Designing a nanobody against the plasmid maintenance system killer protein

The starting design is a 124-residue nanobody, modelled against a largely helical face of its target, the plasmid maintenance system killer protein. Every structure and outcome described here is computed, and none has been measured. Residues are numbered sequentially along each chain, without an antibody numbering scheme.

Target sequence: MIRSFADKETARLSATGTSRRFPPDIVRWALSRLKYLHLATCPEDLREPFSNRLEMLSGNRAGQWSIRINDQWRLCFRFEGGDAFDVEIVDYH

Starting nanobody sequence: EVQVVESGGGLVQPGGSLRLSCAASGFMGDVPMYVYAWYRQAPGNQHERVAIIGMDWMLIYRDSVKGRFTISRDNAKNTGYLQMNSLKSEDTAVYYCATMKQSQSGKWSWRFYWGQGTQVTVSS

The nanobody's CDR3 loop lays M100, W108, W110 and F112 over a patch formed by target G17, L31, L34, K35, H38 and L39. In CDR1, Y34 hydrogen-bonds to target K35 and V35 rests against target L39. In CDR2, I52 also meets that leucine, while M58 and I60 lie against target Y36. The framework takes part as well: Y39 hydrogen-bonds to the backbone of target L39, and R49 and K66 form salt bridges with target D45 and E48, respectively. Each variant is made from, and compared with, the working design, meaning the best one so far.

The first variant is M58Q/F112V. Binder M58 lies against target Y36, and F112 against target H38 and L39. The variant ranks about the same and is not kept. Q58 hydrogen-bonds to target S32 and Y36, while the shorter V112 loses target H38. The pose shifts, and both framework salt bridges give way as other contacts form, so gains and losses may cancel.

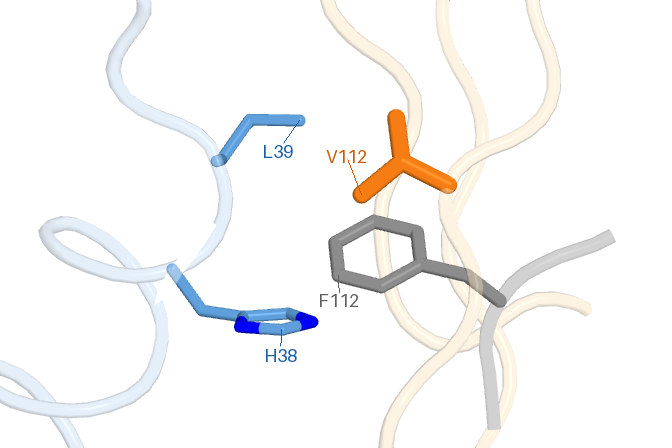
F112V beside target H38 and L39, with the old side chain in gray, the new one in orange and target residues in blue. Only one of the repeated predictions is pictured each time, with dashes for its possible hydrogen bonds; only those that persist from model to model count as bonds in the text.

I60E/F112Y changes the same phenylalanine along with I60, which touches target Y36 and E48. The calculation strongly disfavors the pair, and it is dropped. No reliable pose emerges, so there are no new contacts to read. Repulsion between E60 and target E48 is plausible, though the tyrosine may also contribute.

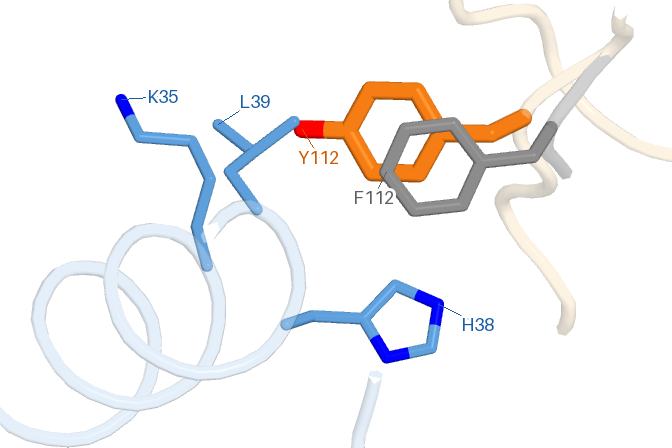
F112Y laid onto the earlier design's pose, with target K35, H38 and L39.

In I60E/W108F, the glutamate accompanies a replacement of W108, which rests on target G17 and L31. This variant ranks far worse and is discarded. Again the nanobody cannot be placed with confidence. Suspicion falls on the shared I60E, although it is not tested alone.

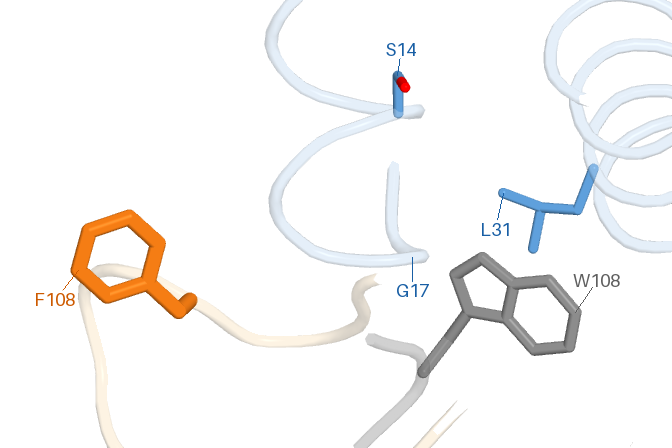
W108F laid onto the earlier design's pose, with target S14, G17 and L31.

W108A, on its own, removes the ring that meets target G17 and L31. The ranking hardly moves, and the working design stays as it is. A108 still touches target G17 but no longer reaches L31, suggesting that the ring adds little at this stage.

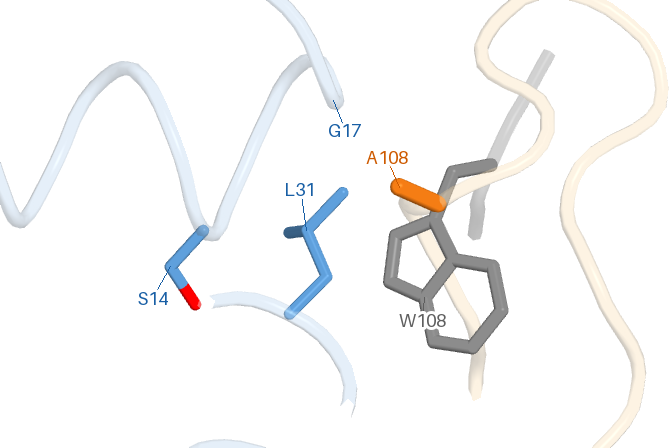
W108A with target S14, G17 and L31.

M58N/K107R replaces the methionine on target Y36 and a CDR3 lysine that has no stable contact with the target. The modelled interface improves, and both replacements enter the working design. N58 only grazes target Y36, and R107 finds no lasting partner, so the contacts do not explain the gain.

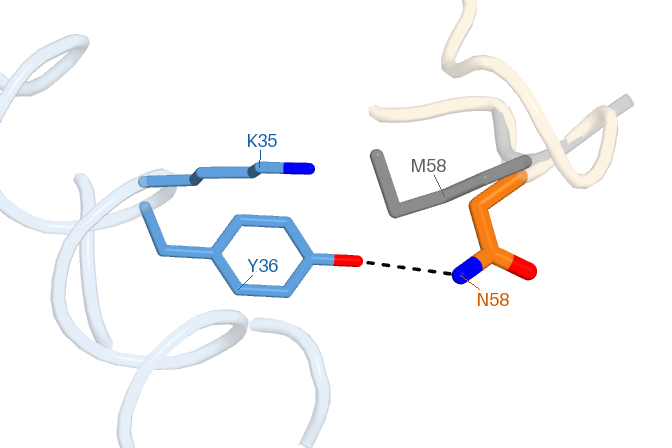
M58N with target K35 and Y36.

Y61T alters a CDR2 tyrosine that just brushes target E48. It ranks worse, so Y61 stays. The threonine makes the same marginal contact, and bonds even appear elsewhere, from binder R62 to target D45 and from W110 to target S14. The tyrosine may support the nanobody's own structure, but the contacts give no clear reason.

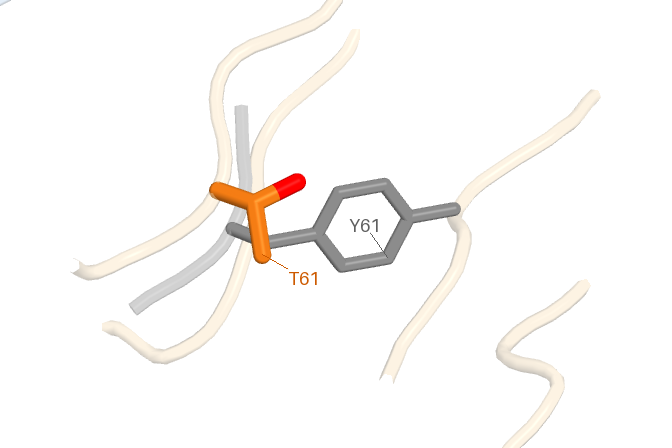
Y61T, with no target residue near enough to be drawn.

M100D puts an acid in place of the methionine lying against target K35 and L39. The replacement is predicted to be advantageous and is carried forward. D100 forms a salt bridge with target K35, while binder F112 gains contact with that lysine and W110 with target S14. Because this replacement stands alone, the credit is its own, and the likely reason is that a carboxylate complements the lysine's positive charge as methionine cannot.

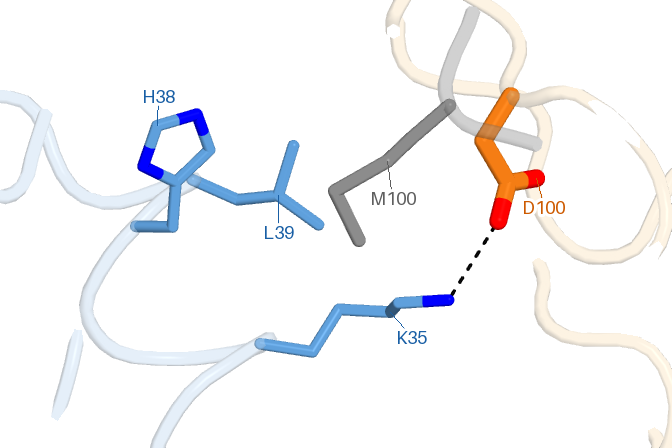
M100D with target K35, H38 and L39.

I60G/W110F removes the side chain touching target Y36 and E48, and shrinks a tryptophan that hydrogen-bonds to target S14 and lies among I2, L34, K35 and H38. The calculation favors the pair, which joins the working design. G60 scarcely reaches target E48, and F110 keeps target L34, K35 and H38 without bonding to S14. Binder Y34 gains a hydrogen bond to target S32, V35 settles on target L39, and N58 trades target Y36 for P49. Less bulk may let the loops seat better, though neither replacement can be credited separately.

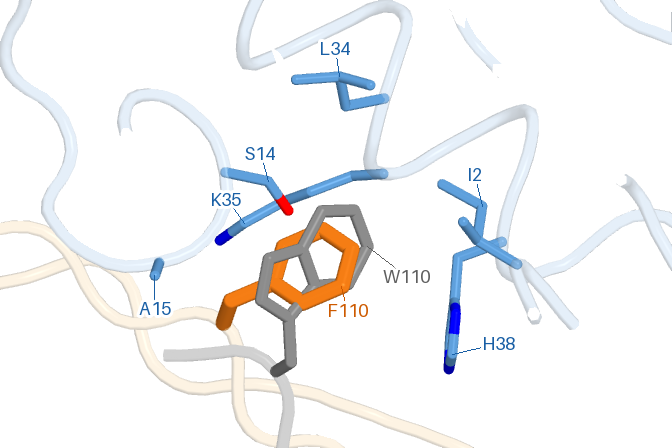
W110F with target I2, S14, A15, L34, K35 and H38.

W108L/F110W restores the larger ring beside target L34, K35 and H38. It also replaces W108, which by now hydrogen-bonds to the backbone of target S14 and spans T16, G17, L31 and K35. The modelled interface deteriorates, and the variant is set aside. W110 takes over the backbone bond, but L108 retains only target L31 and K35. The broad ring at 108 may matter more now than it did at the start, or position 110 may prefer phenylalanine.

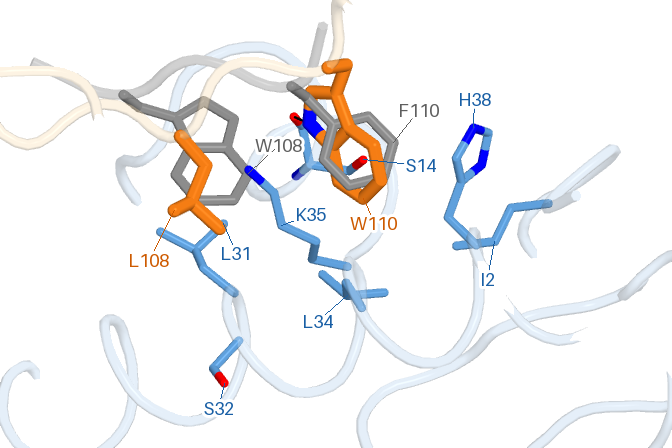
W108L/F110W with target I2, S14, L31, S32, L34, K35 and H38.

D100Q/W108M changes that same tryptophan and the aspartate paired with target K35. The result ranks worse and is not adopted. Q100 offers the lysine a neutral hydrogen bond in place of a salt bridge. M108 touches target L31, L34 and K35 but loses S14, T16 and G17. Either the missing charge or the missing ring could account for the decline.

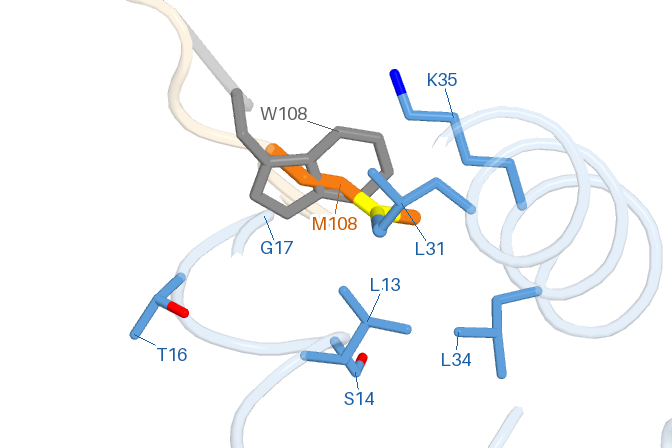
W108M with target L13, S14, T16, G17, L31, L34 and K35.

W108L/F112T replaces the tryptophan together with the phenylalanine covering target K35, H38 and L39. The pair is predicted to be severely damaging, so both rings stay. L108 holds only target L31, and T112 makes glancing contact with target H38 and L39. Removing both aromatics probably strips CDR3 of much of its hydrophobic packing.

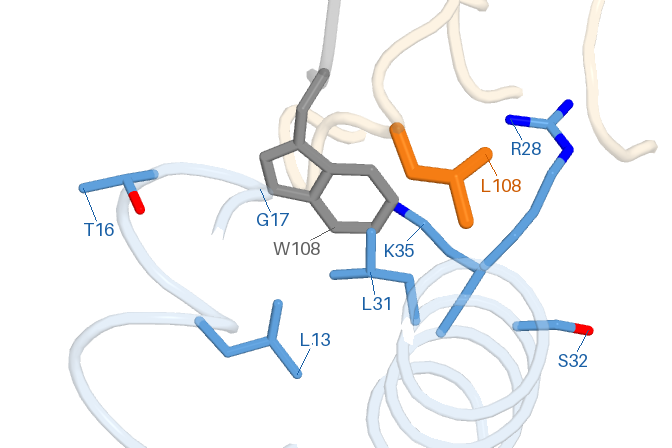
W108L with target L13, T16, G17, R28, L31, S32 and K35.

Y34R/G60M alters the tyrosine that bonds to target S32 and leans on K35, and the glycine near target E48. It ranks far below the working design and is dropped. R34 has no stable target contact, perhaps because target K35 repels it. M60 reaches target Y36, E48 and P49, but binder V35, I52 and R62 all lose contacts, as though the added bulk props the surfaces apart.

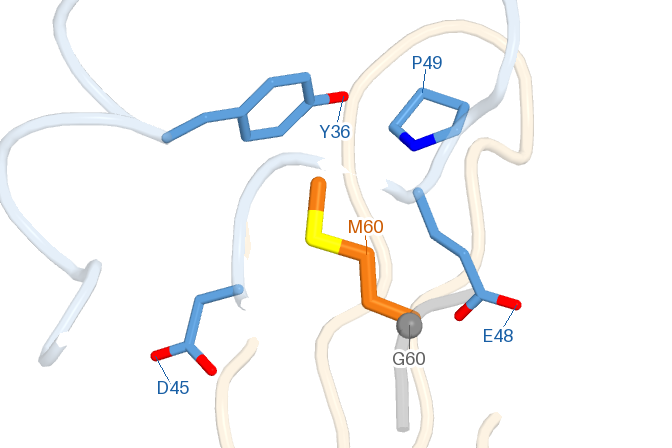
G60M with target Y36, D45, E48 and P49.

N58F/G60R enlarges the same glycine and the asparagine resting on target P49. The modelled interface deteriorates sharply, and neither replacement is kept. Locally both seem to fit: F58 meets target Y36 and P49, and R60 bonds to the backbone of target E48. However, binder Y34, Y61 and R62 lose their hydrogen bonds to target S32, E48 and T41, respectively. New contacts at one spot appear to cost established ones across the interface.

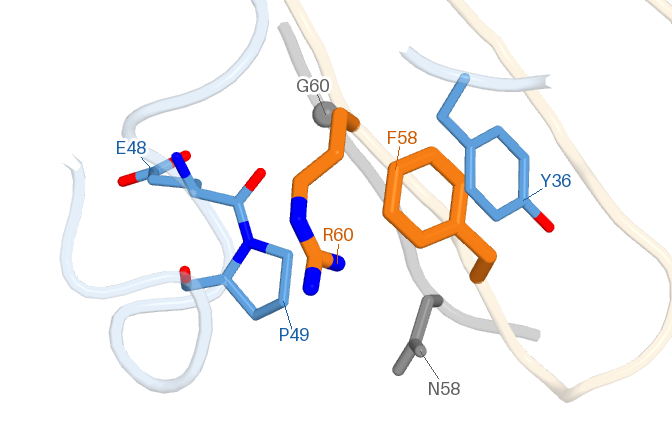
N58F/G60R with target Y36, E48 and P49.

In G54L/F112I, the residues replaced are a glycine at the edge of target Y36 and the ring over target K35, H38 and L39. The calculation disfavors this variant, leaving the working design unchanged. L54 gains packing against target Y36, but I112 keeps only target L39, and binder Y34 loses its bond to target S32. The lost ring is a likely cause, although the leucine may share the blame.

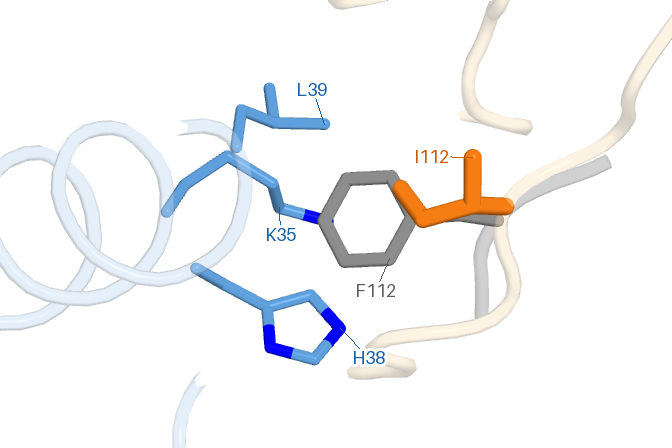
F112I with target K35, H38 and L39.

V35F/G54D changes that glycine beside target Y36 along with the valine touching target L39. The variant ranks better and becomes the working design. F35 extends across target K35, Y36 and L39, while D54 lies against target Y36 and hydrogen-bonds to it. The phenylalanine plausibly fills spare space and the aspartate suits the tyrosine's hydroxyl, but their contributions cannot be separated.

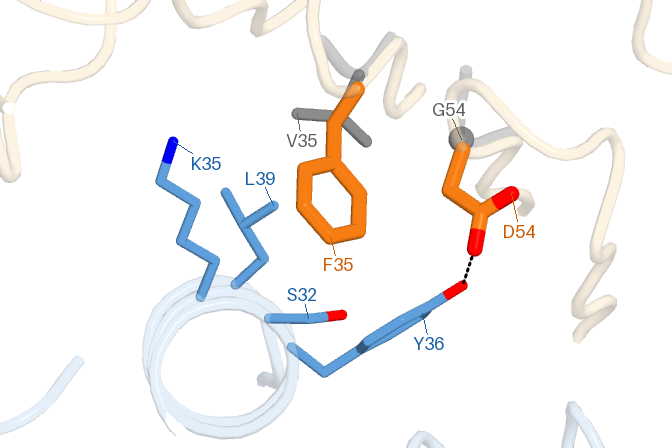
V35F/G54D with target S32, K35, Y36 and L39.

G60Y/Y61I replaces two neighbors of target E48, which G60 grazes and Y61 bonds to through its own backbone. A large loss is predicted, and the pair is rejected. Y60 lies on target Y36, E48 and P49, but I61 lacks the backbone bond. Binder F35 and D54 also lose packing on target Y36, as does N58 on target P49. Once more, bulk at position 60 may be displacing its neighbors.

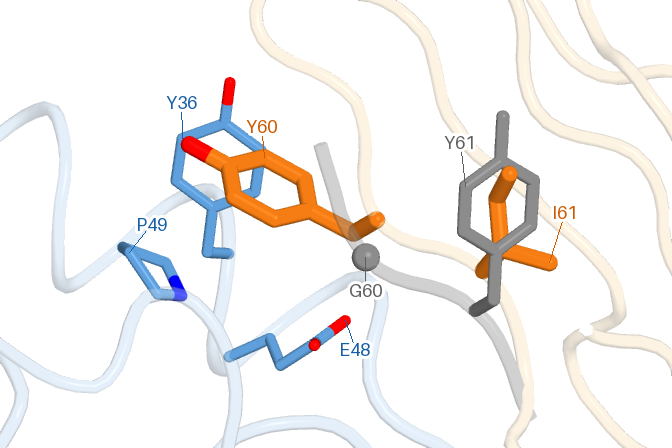
G60Y/Y61I with target Y36, E48 and P49.

D54S/L59G shortens the aspartate bonded to target Y36 and a leucine that lightly touches target E48 and P49. It ranks worse and is not retained. S54 loses the hydrogen bond and only brushes the tyrosine, while G59 makes no stable contact. This fits a useful role for D54, though glycine could also loosen the loop.

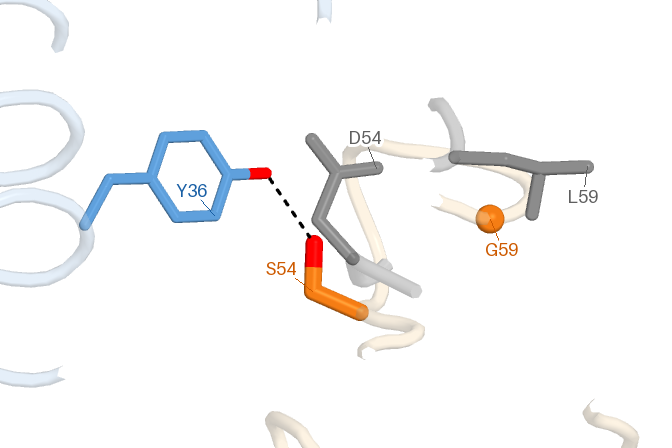
D54S/L59G with target Y36.

L59T/S109T changes the same leucine and a serine on the fringe of target K35. The pair is predicted to be tolerated, ranking about level, and the working design stands. Both threonines remain as peripheral as the residues they replace, which probably explains the indifference.

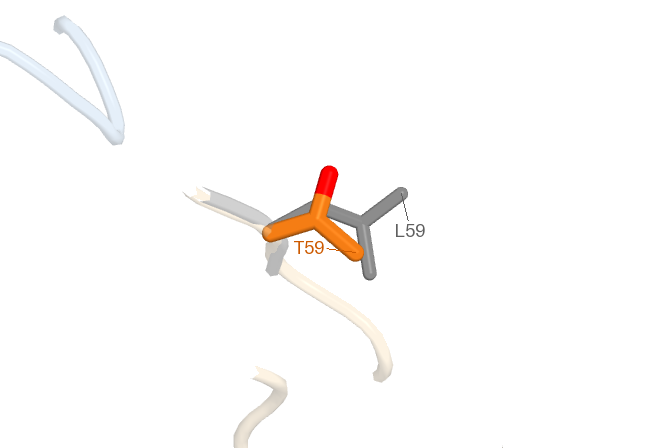
L59T, with no target residue close enough to be shown.

The best design overall is therefore V35F/G54D/M58N/I60G/M100D/K107R/W110F. It ranks far better than the start, and its interface is predicted with confidence, although whether it really binds is unknown.

Final nanobody sequence: EVQVVESGGGLVQPGGSLRLSCAASGFMGDVPMYFYAWYRQAPGNQHERVAIIDMDWNLGYRDSVKGRFTISRDNAKNTGYLQMNSLKSEDTAVYYCATDKQSQSGRWSFRFYWGQGTQVTVSS

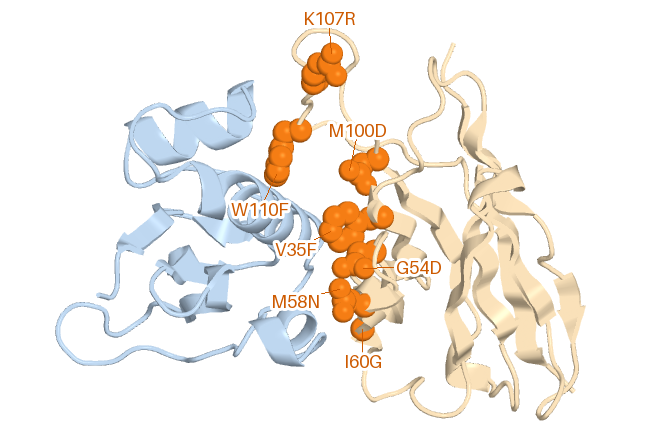
The whole final complex, with the target in pale blue, the nanobody in pale orange and the side chains that differ from the start as orange spheres.

Against this target, the predictions favor aromatic side chains around the helix carrying K35, Y36, H38 and L39, supported by well-placed polar partners. Binder F35, F110 and F112 cover that helix, Y34 bonds to target S32, and W108 reaches toward target S14 and G17, although its ring is dispensable in the starting design. The clearest single preference is for aspartate at binder position 100, opposite target K35. Aspartate at 54, bonded to target Y36, is favored in company with F35. Around this core, binder Y39 and R49 hold the target backbone, and D56, R62 and K66 pair with target R28, D45 and E48, though none of these supporting positions is varied.

The predictions also favor tyrosine over threonine at binder position 61, and glycine at 60, where every variant carrying glutamate, methionine, arginine or tyrosine ranks far worse. With the caution that the evidence comes from paired replacements, the things to avoid are bulk or charge at 60, arginine at 34, and exchanging the rings at 108 and 112 for smaller side chains once CDR3 has settled around target K35.